Student: The target is ADN00_15205, a UPF0102 family protein from Chloroflexota, or possibly one domain of it. Its sequence is MKRTKQQTGRIGEQLAADFLTRQGFEIAGRNVRTSSGEIDLLARRGDLLVFVEVKTRTSTRFGFPEEAITPKKMARMMACAEEYLQNHAECDQEWRLDVISILAENSRNDPQIEWFENVFS

The starting nanobody, numbered sequentially rather than by an antibody scheme, is QVQLQESGGGLVQAGGSLRLSCAASEHYDSVFVMGWFRQAPGKEREFVAAILWNGRNTYYADSVKGRFTISRDNAKRTQYLQMSSLKPEDTAVYYCAAGEDLLSRRVPEGYDYWGQGTQVTVSS

Here is the predicted structure of the unmutated complex.
């Protein structure tokens, strides 16, 4: 049973979606697949479209590669976003890439959410 | 290979200001975050501030918020740490660093390239 990894990711994605909704965004898509990869969340507020990478951690330990946000990862997200925009007529609007990091420890602590806005230009 | 070179350290009275500079020798293809760390005698190297390659996203340790400002001049491949309202507890060797991972910006292990350090001494 791969519950911990997949369950943690889905919990983190829902926490990120709820957080964005509280910031006034509408969730326009989840787990959007493209030939270049997957977009975790797509959110909209007015004329702004935001492509969101969600990173969920269960500990404060450094060094898990799958938790990294690097230029290579952001370039892949850019390719996904551009492919999405090419395939949707509404794509003549302002857009950006965001990262939401969620620390969801096994302890009683509330999940800690960190929002990195417009991290790639 | 990226080489980082710090400058601007020195002796300053409490309440004073200093500006540290960190110049990179070449293009930053694999670098996403630039950071400053400091190490006082007998203490671990601690995070001070970081800035993303885009020059807009900045992050600070709580102990320096409101007093220190990190910035970047893209054309000169140089980042700066403006330190104001300096306190004796800011005395340390300050290190410039560059790394790939935004989420590891607060730990030394997240950085692949380091300067040699510059001493900042704040007298009472």
């Amino acid at each position: 049973m791969k519950r911990t990894k997949q369950q943690t990711g889905r919990i983190g994605e829902q926490l990120a979606a709820d957080f964005l909704t509280r910031q006034g965004f509408e969730i326009a898509g989840r787990n959007v697949r493209t030939s270049s990869g997957e977009i975790d969340l797509l959110a909209r507020r007015g004329d702004l479209l935001v492509f969101v990478e969600v990173k969920t951690r269960t500990s404060t330990r450094f060094g898990f590669p799958e938790e990294a946000i690097t230029p290579k990862k952001m370039a892949r997200m850019m390719a996904c976003a551009e492919e999405y925009l090419q395939n949707h007529a509404e794509c003549d609007q302002e857009w950006r890439l965001d990262v939401i990091s969620i620390l969801a420890e096994n302890s009683r602590n509330d999940p800690q959410i960190e929002w990195f806005e417009n991290v790639f230009s | 290979q990226v080489q980082l070179q710090e400058s601007g350290g020195g002796l300053v009275q409490a309440g004073g200001s200093l500006r540290l500079s960190c110049a990179a020798s070449e293009h930053y293809d694999s670098v996403f975050v630039m950071g400053w760390f400091r190490q006082a005698p007998g203490k671990e190297r601690e995070f001070v501030a970081a800035i993303l390659w885009n020059g807009r996203n900045t992050y600070y340790a709580d102990s320096v918020k409101g007093r220190f400002t990190i910035s970047r001049d893209n054309a000169k491949r140089t980042q700066y740490l403006q330190m104001s309202s300096l306190k004796p507890e800011d005395t340390a060797v300050y290190y410039c660093a560059a790394g790939e991972d935004l989420l590891s910006r607060r730990v030394p292990e997240g950085y692949d390239y380091w300067g040699q350090g510059t001493q900042v001494t704040v007298s009472s």

Where is the site?

Tutor: It spans the target's Phe62 loop, the stretch from Glu67 to Met74, strand residues including Lys55 and Val99, and the tail from Glu114 to Ser121. Every structure here, and every gain, loss or tie, is computed rather than measured.

Student: How does the nanobody fare with p.Phe32Val + p.Asn57His? Phe32 in CDR1 rests against target Ile69, Thr70, Pro71 and Met74, while Asn57 in CDR2 hydrogen-bonds to the backbone of target Glu117.

Tutor: Predicted affinity decreases sharply, and no reliable binding arrangement emerges. Valine may be too short for that patch, or histidine may misplace the hydrogen bond. The starting design remains the incumbent, our best so far.

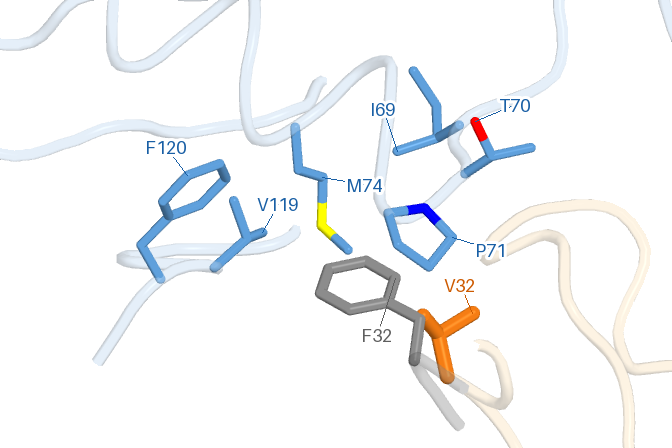
Position 32 in p.Phe32Val is shown near target Ile69, Pro71 and Met74, with the old side chain gray, the new one orange and the target blue. The close-ups each come from a single predicted structure, whose polar contacts are dashed; some don't hold up in repeat predictions, and the text doesn't count them.

Student: What about p.Asn57Trp + p.Tyr59Arg? Besides Asn57, this changes CDR2's Tyr59, which lies against target Phe116.

Tutor: This candidate is a much poorer predicted binder, with no dependable placement. Tryptophan could crowd the target backbone, and arginine trades an aromatic contact for a charge. Either might be responsible.

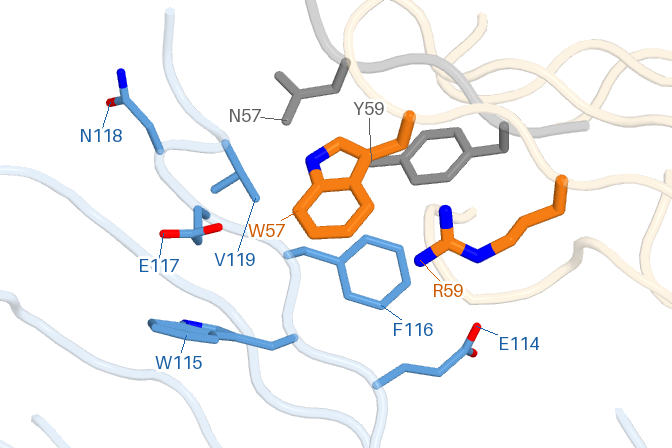
The mutations p.Asn57Trp + p.Tyr59Arg appear beside target Phe116, Glu117 and Asn118.

Student: In CDR3, Leu102 makes a backbone-to-backbone hydrogen bond with target Ile69 and contacts Ile69 and Phe116, while Ser104 meets target Phe62. What does p.Leu102Phe + p.Ser104Arg do?

Tutor: It is expected to be a far weaker binder, and its position on the target is uncertain. Both replacements are larger, so crowding is plausible.

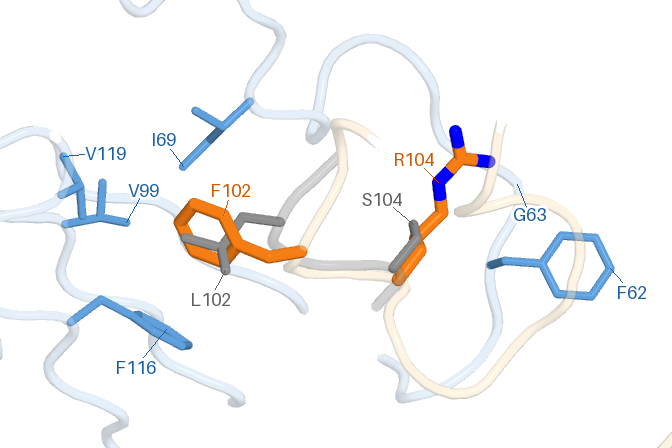
Target Phe62, Ile69 and Phe116 are drawn around p.Leu102Phe + p.Ser104Arg.

Student: And p.Leu52Arg + p.Tyr59Ile? Leu52 in CDR2 sits against target Val119, and Tyr59 against Phe116.

Tutor: Predicted affinity decreases greatly, leaving no trustworthy model of the complex. A nonpolar contact becomes charged and an aromatic ring disappears, but this pair cannot separate those effects.

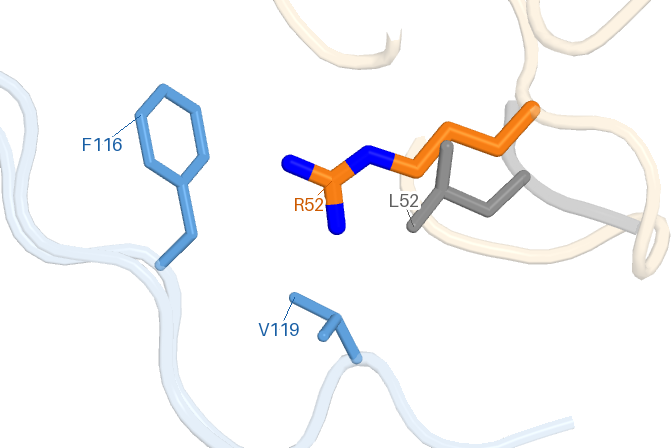
The p.Leu52Arg mutation is shown with target Phe116 and Val119.

Student: Then what about p.Leu52Arg alone, at that Val119 contact?

Tutor: It too is a much poorer predicted binder without a settled placement. Arginine alone suffices, probably because a valine surface offers nothing to compensate its charge. The effect of isoleucine at 59 remains unknown.

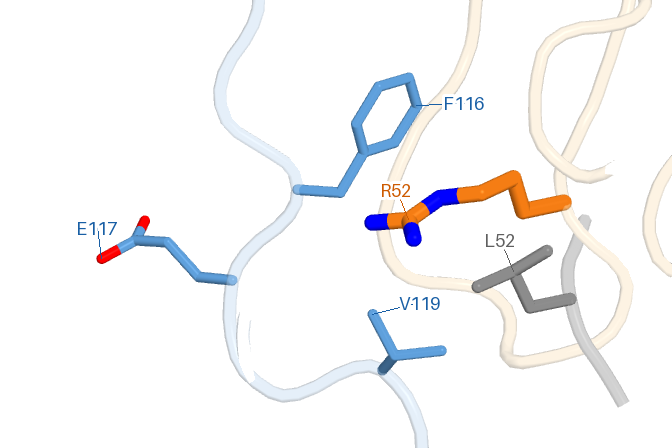
The single mutation p.Leu52Arg appears near target Phe116, Glu117 and Val119.

Student: Leu103 in CDR3 touches target Lys55, Ile69 and Phe116. How does p.Leu103Pro compare?

Tutor: Expect a far weaker binder, with no reliable docking. Proline shortens the hydrophobic reach, removes a backbone NH and restricts the loop, which could disturb the neighboring hydrogen bond from Leu102.

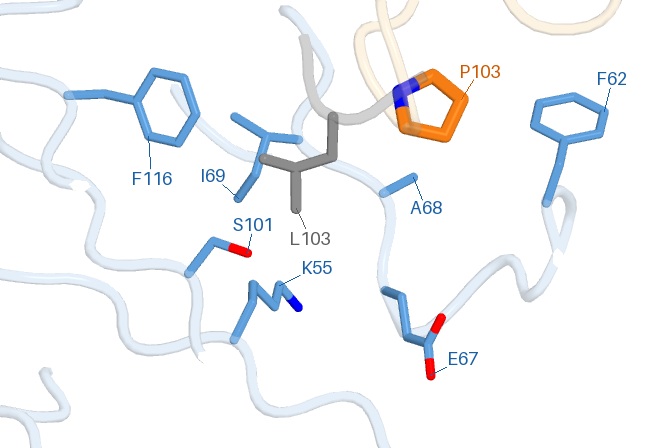
The p.Leu103Pro variant is laid onto the earlier design's pose, near target Lys55, Ile69 and Phe116.

Student: Consider p.Tyr28Thr + p.Ser104Ala. Tyr28 in CDR1 has no lasting target contact, and Ser104 meets Phe62.

Tutor: Predicted affinity increases, making this the incumbent. Thr28 stays off the target and Ala104 keeps the Phe62 contact, while nanobody Trp53 loses target Phe120 and nanobody Glu109 loses Phe62. A methyl group may suit the aromatic ring better than a hydroxyl, although Thr28 could contribute indirectly.

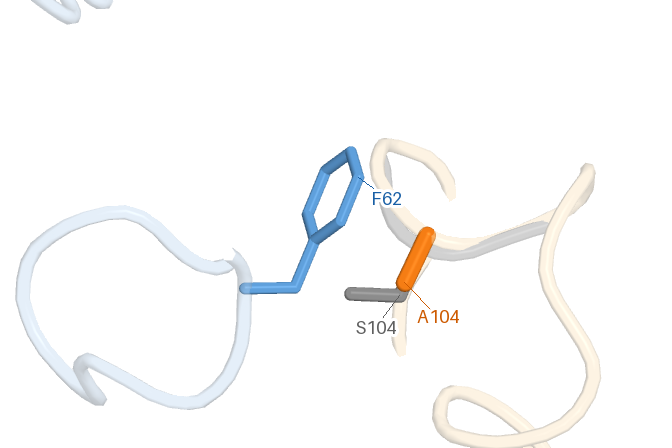
The p.Ser104Ala mutation is shown beside target Phe62.

Student: What happens with p.Asn54Thr + p.Glu100Ser? Asn54 in CDR2 only grazes target Asn118, Val119 and Ser121, and Glu100 in CDR3 leans on target Thr70.

Tutor: Predicted affinity decreases steeply, and the complex cannot be modelled with confidence. Such modest contacts hardly explain that, though either residue might support its loop's shape.

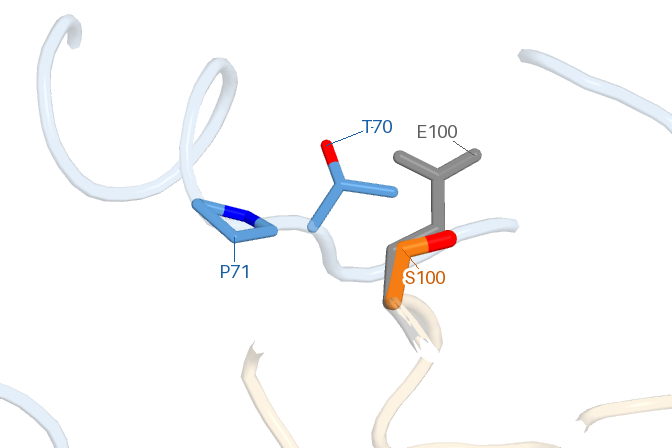
Target Thr70 and Pro71 accompany p.Glu100Ser.

Student: How about p.Arg105Leu + p.Val107Ile in CDR3? Arg105 forms a salt bridge with target Glu114 and lies against Phe116, and Val107 touches Phe62.

Tutor: This is a better predicted binder and becomes the incumbent. Leu105 only brushes Phe116, but neighboring Arg106 takes over the Glu114 salt bridge. Ile107 keeps Phe62, Leu102 gains target Val99, and Phe32 loses Ile69. The likely advantage is extra nonpolar packing with the charge pair preserved, though neither mutation is isolated.

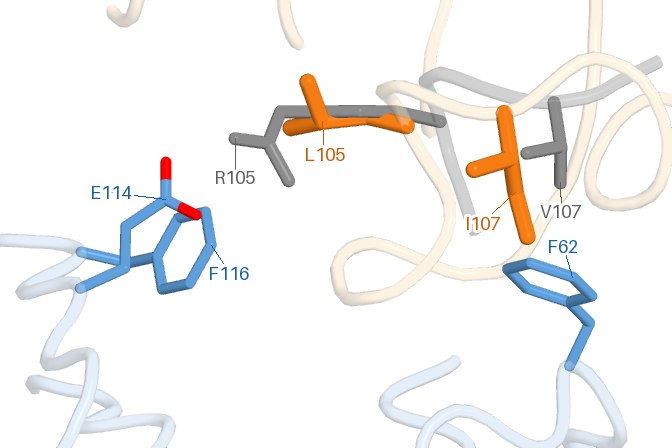
The pair p.Arg105Leu + p.Val107Ile is drawn with target Phe62, Glu114 and Phe116.

Student: What does p.Asn57Ser do to the residue that hydrogen-bonds to the target's Glu117 backbone?

Tutor: It gives a much poorer predicted binder. Yet Ser57 hydrogen-bonds to the backbone of both Glu117 and Asn118, so the contacts do not explain the loss. Asparagine's length and amide geometry may matter, which would also fit the histidine and tryptophan candidates.

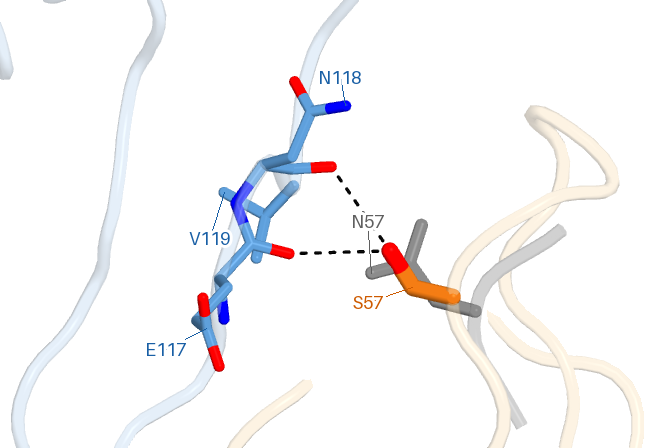
The p.Asn57Ser mutation appears beside target Glu117, Asn118 and Val119.

Student: Take p.Asp101Glu + p.Leu102Ile. Asp101 in CDR3 touches target Ala68 and hydrogen-bonds to the Ile69 backbone. Leu102 has its own backbone bond there and now contacts target Ile69, Val99, Phe116 and Val119.

Tutor: Predicted affinity decreases drastically, with no credible placement. Although both mutations are conservative, glutamate reaches farther and isoleucine branches closer to the backbone. Either could upset a closely fitted segment.

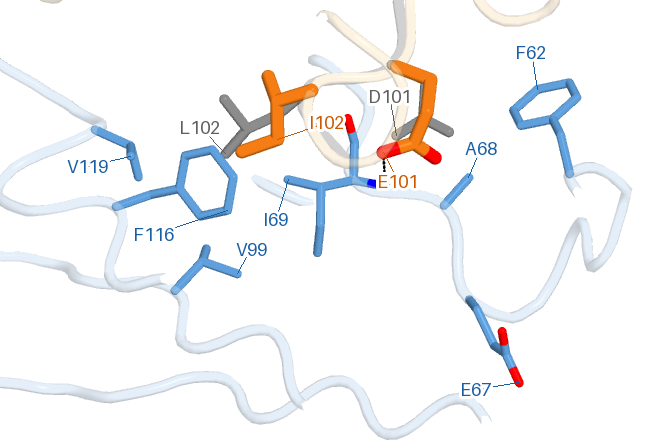
Target Ala68, Ile69, Val99 and Phe116 surround p.Asp101Glu + p.Leu102Ile.

Student: And p.Asp101Leu + p.Leu102His, at the same pair of Ile69 partners?

Tutor: That candidate is expected to be a much weaker binder. Leu101 assumes the old role of Leu102, bonding to the Ile69 backbone and touching Ile69 and Phe116, while His102 moves to Phe62. The loop appears to slip by one residue, suggesting that this spot favors leucine but that the shifted arrangement fits poorly.

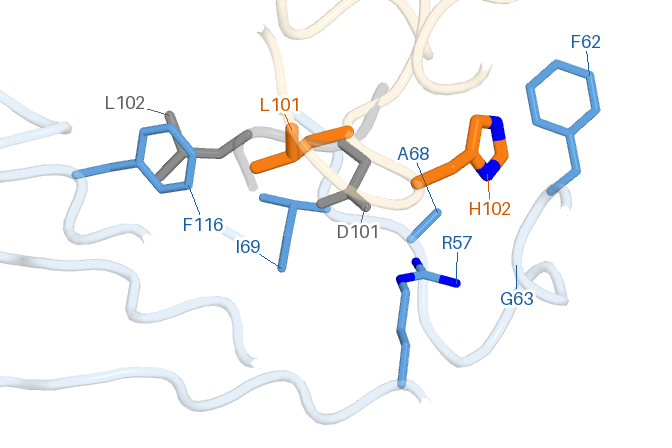
For p.Asp101Leu + p.Leu102His, the old binder is laid onto the new pose near target Phe62, Ile69 and Phe116.

Student: What if those two residues facing Ile69 undergo p.Asp101Lys + p.Leu102Gly?

Tutor: Predicted affinity again decreases heavily, and the binding arrangement is unresolved. Lysine cannot accept a hydrogen bond as aspartate does, and glycine leaves the hydrophobic patch unfilled. Both are plausible causes.

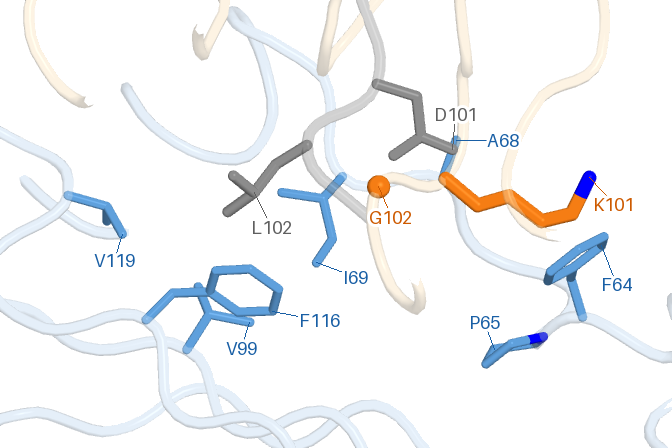
The mutations p.Asp101Lys + p.Leu102Gly are shown with target Ala68, Ile69, Val99 and Phe116.

Student: How does p.Asp101Tyr + p.Arg106Asn fare? Asp101 meets Ala68 and Ile69, and Arg106 pairs with Glu114.

Tutor: It is a far poorer predicted binder that finds no convincing position. Tyrosine may be too bulky for aspartate's place, and neutral asparagine cannot form the salt bridge.

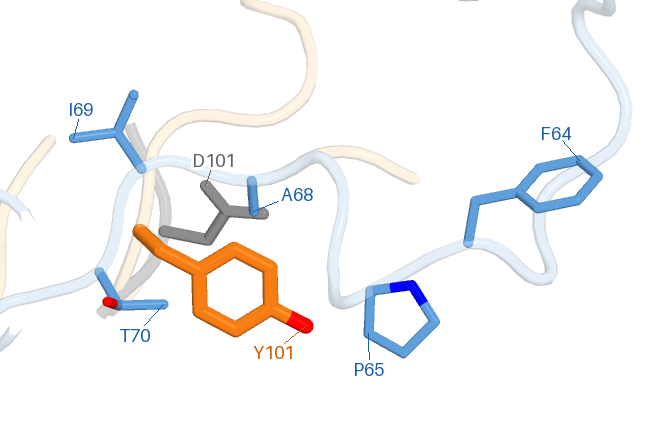
The p.Asp101Tyr mutation appears near target Ala68, Ile69 and Thr70.

Student: In CDR1, Val31 has no persistent target contact, while Phe32 touches Thr70, Pro71 and Met74. What about p.Val31Ile + p.Phe32Met?

Tutor: This candidate is expected to be a stronger binder and takes over as incumbent. Ile31 lightly touches target Pro71, and Met32 keeps phenylalanine's contacts while regaining Ile69. Long, flexible methionine may follow this surface better than a rigid ring or a short valine, though Ile31 may share the credit.

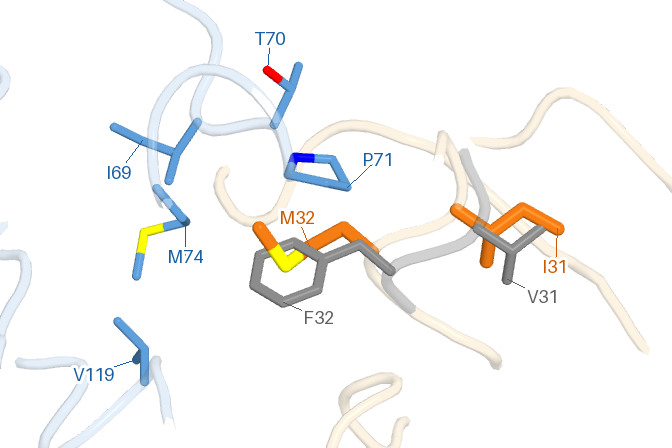
Target Ile69, Thr70, Pro71 and Met74 are drawn beside p.Val31Ile + p.Phe32Met.

Student: Nanobody Gly99, at the start of CDR3, makes no regular contact with the target. What does p.Gly99Thr do?

Tutor: Predicted affinity increases, and this becomes the incumbent. Thr99 makes no regular contact either, but Arg106 now also packs against Glu114, while Leu103 loses Phe116. Those changes do not clearly explain the gain; replacing flexible glycine may steady the loop.

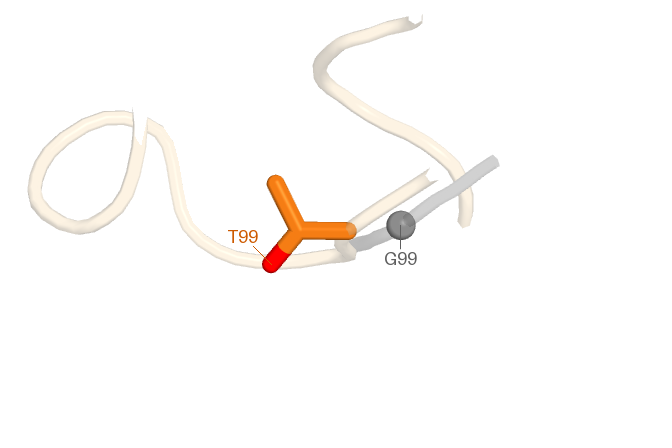
The p.Gly99Thr mutation is shown with no target residue close enough to draw.

Student: And p.Asn54Arg + p.Arg106Ser? Asn54 skims target Val119 and Ser121, while Arg106 has both packing and a salt bridge with Glu114.

Tutor: Predicted affinity decreases substantially. Arg54 reaches Pro71 and Leu103 regains Phe116, but Ser106 loses hold of the target, and nanobody Arg56 loses its hydrogen bond to Ser121. The missing polar links probably outweigh the added packing, though either mutation could be responsible.

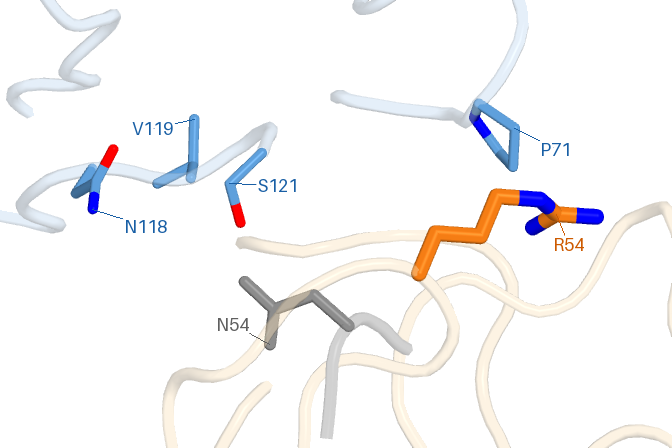
The p.Asn54Arg mutation is drawn with target Pro71, Val119 and Ser121.

Student: What about p.Ser30Gly + p.Gly110Ser? Ser30 in CDR1 just brushes target Pro71, as Gly110 in CDR3 does Phe62.

Tutor: It is a poorer predicted binder, so the incumbent stays. Both light contacts persist, Trp53 regains Phe120, and Glu100 touches Thr70. The contacts do not account for the decline, but moving glycines can change loop flexibility.

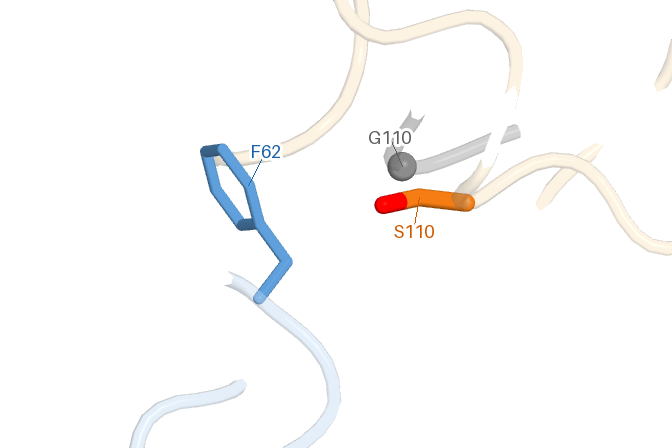
The p.Gly110Ser mutation appears near target Phe62.

Student: Which design is best overall?

Tutor: The one carrying p.Tyr28Thr + p.Val31Ile + p.Phe32Met + p.Gly99Thr + p.Ser104Ala + p.Arg105Leu + p.Val107Ile. It is a far better predicted binder than the start, with a confidently modelled interface. Its sequence is QVQLQESGGGLVQAGGSLRLSCAASEHTDSIMVMGWFRQAPGKEREFVAAILWNGRNTYYADSVKGRFTISRDNAKRTQYLQMSSLKPEDTAVYYCAATEDLLALRIPEGYDYWGQGTQVTVSS

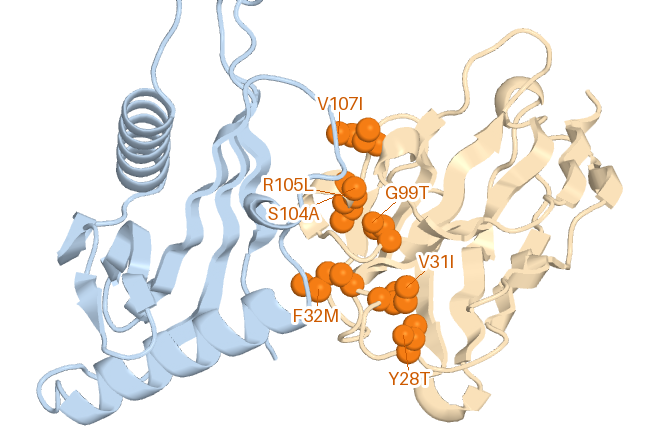
The whole final complex shows the target in pale blue and the nanobody in pale orange, with side chains that differ from the start as orange spheres.

Student: So what does this target want from a binder?

Tutor: The predictions favor a closely fitted, largely hydrophobic CDR3. Asp101 and Leu102 hydrogen-bond to the target's Ile69 backbone, and Leu102 also covers target Val99 and Phe116. Leu103 meets Lys55 and Ile69, and Leu105 meets Phe116. Target Phe62 suits small Ala104 and branched Ile107, while Glu114 appears to want a nearby arginine, here at 106.

In CDR2, they favor Leu52 against target Val119, Tyr59 against Phe116, Asn57 bonding to the Glu117 and Asn118 backbone, and Arg56 bonding to Ser121. In CDR1, flexible, nonpolar Met32 suits target Pro71 and Met74. Behind the interface, threonine is preferred to glycine at nanobody position 99.

They argue against arginine at 52, serine at 57 and proline at 103. Evidence from paired mutations also discourages changing Asp101 or Leu102, adding bulk at 104, or leaving Glu114 without a positive partner.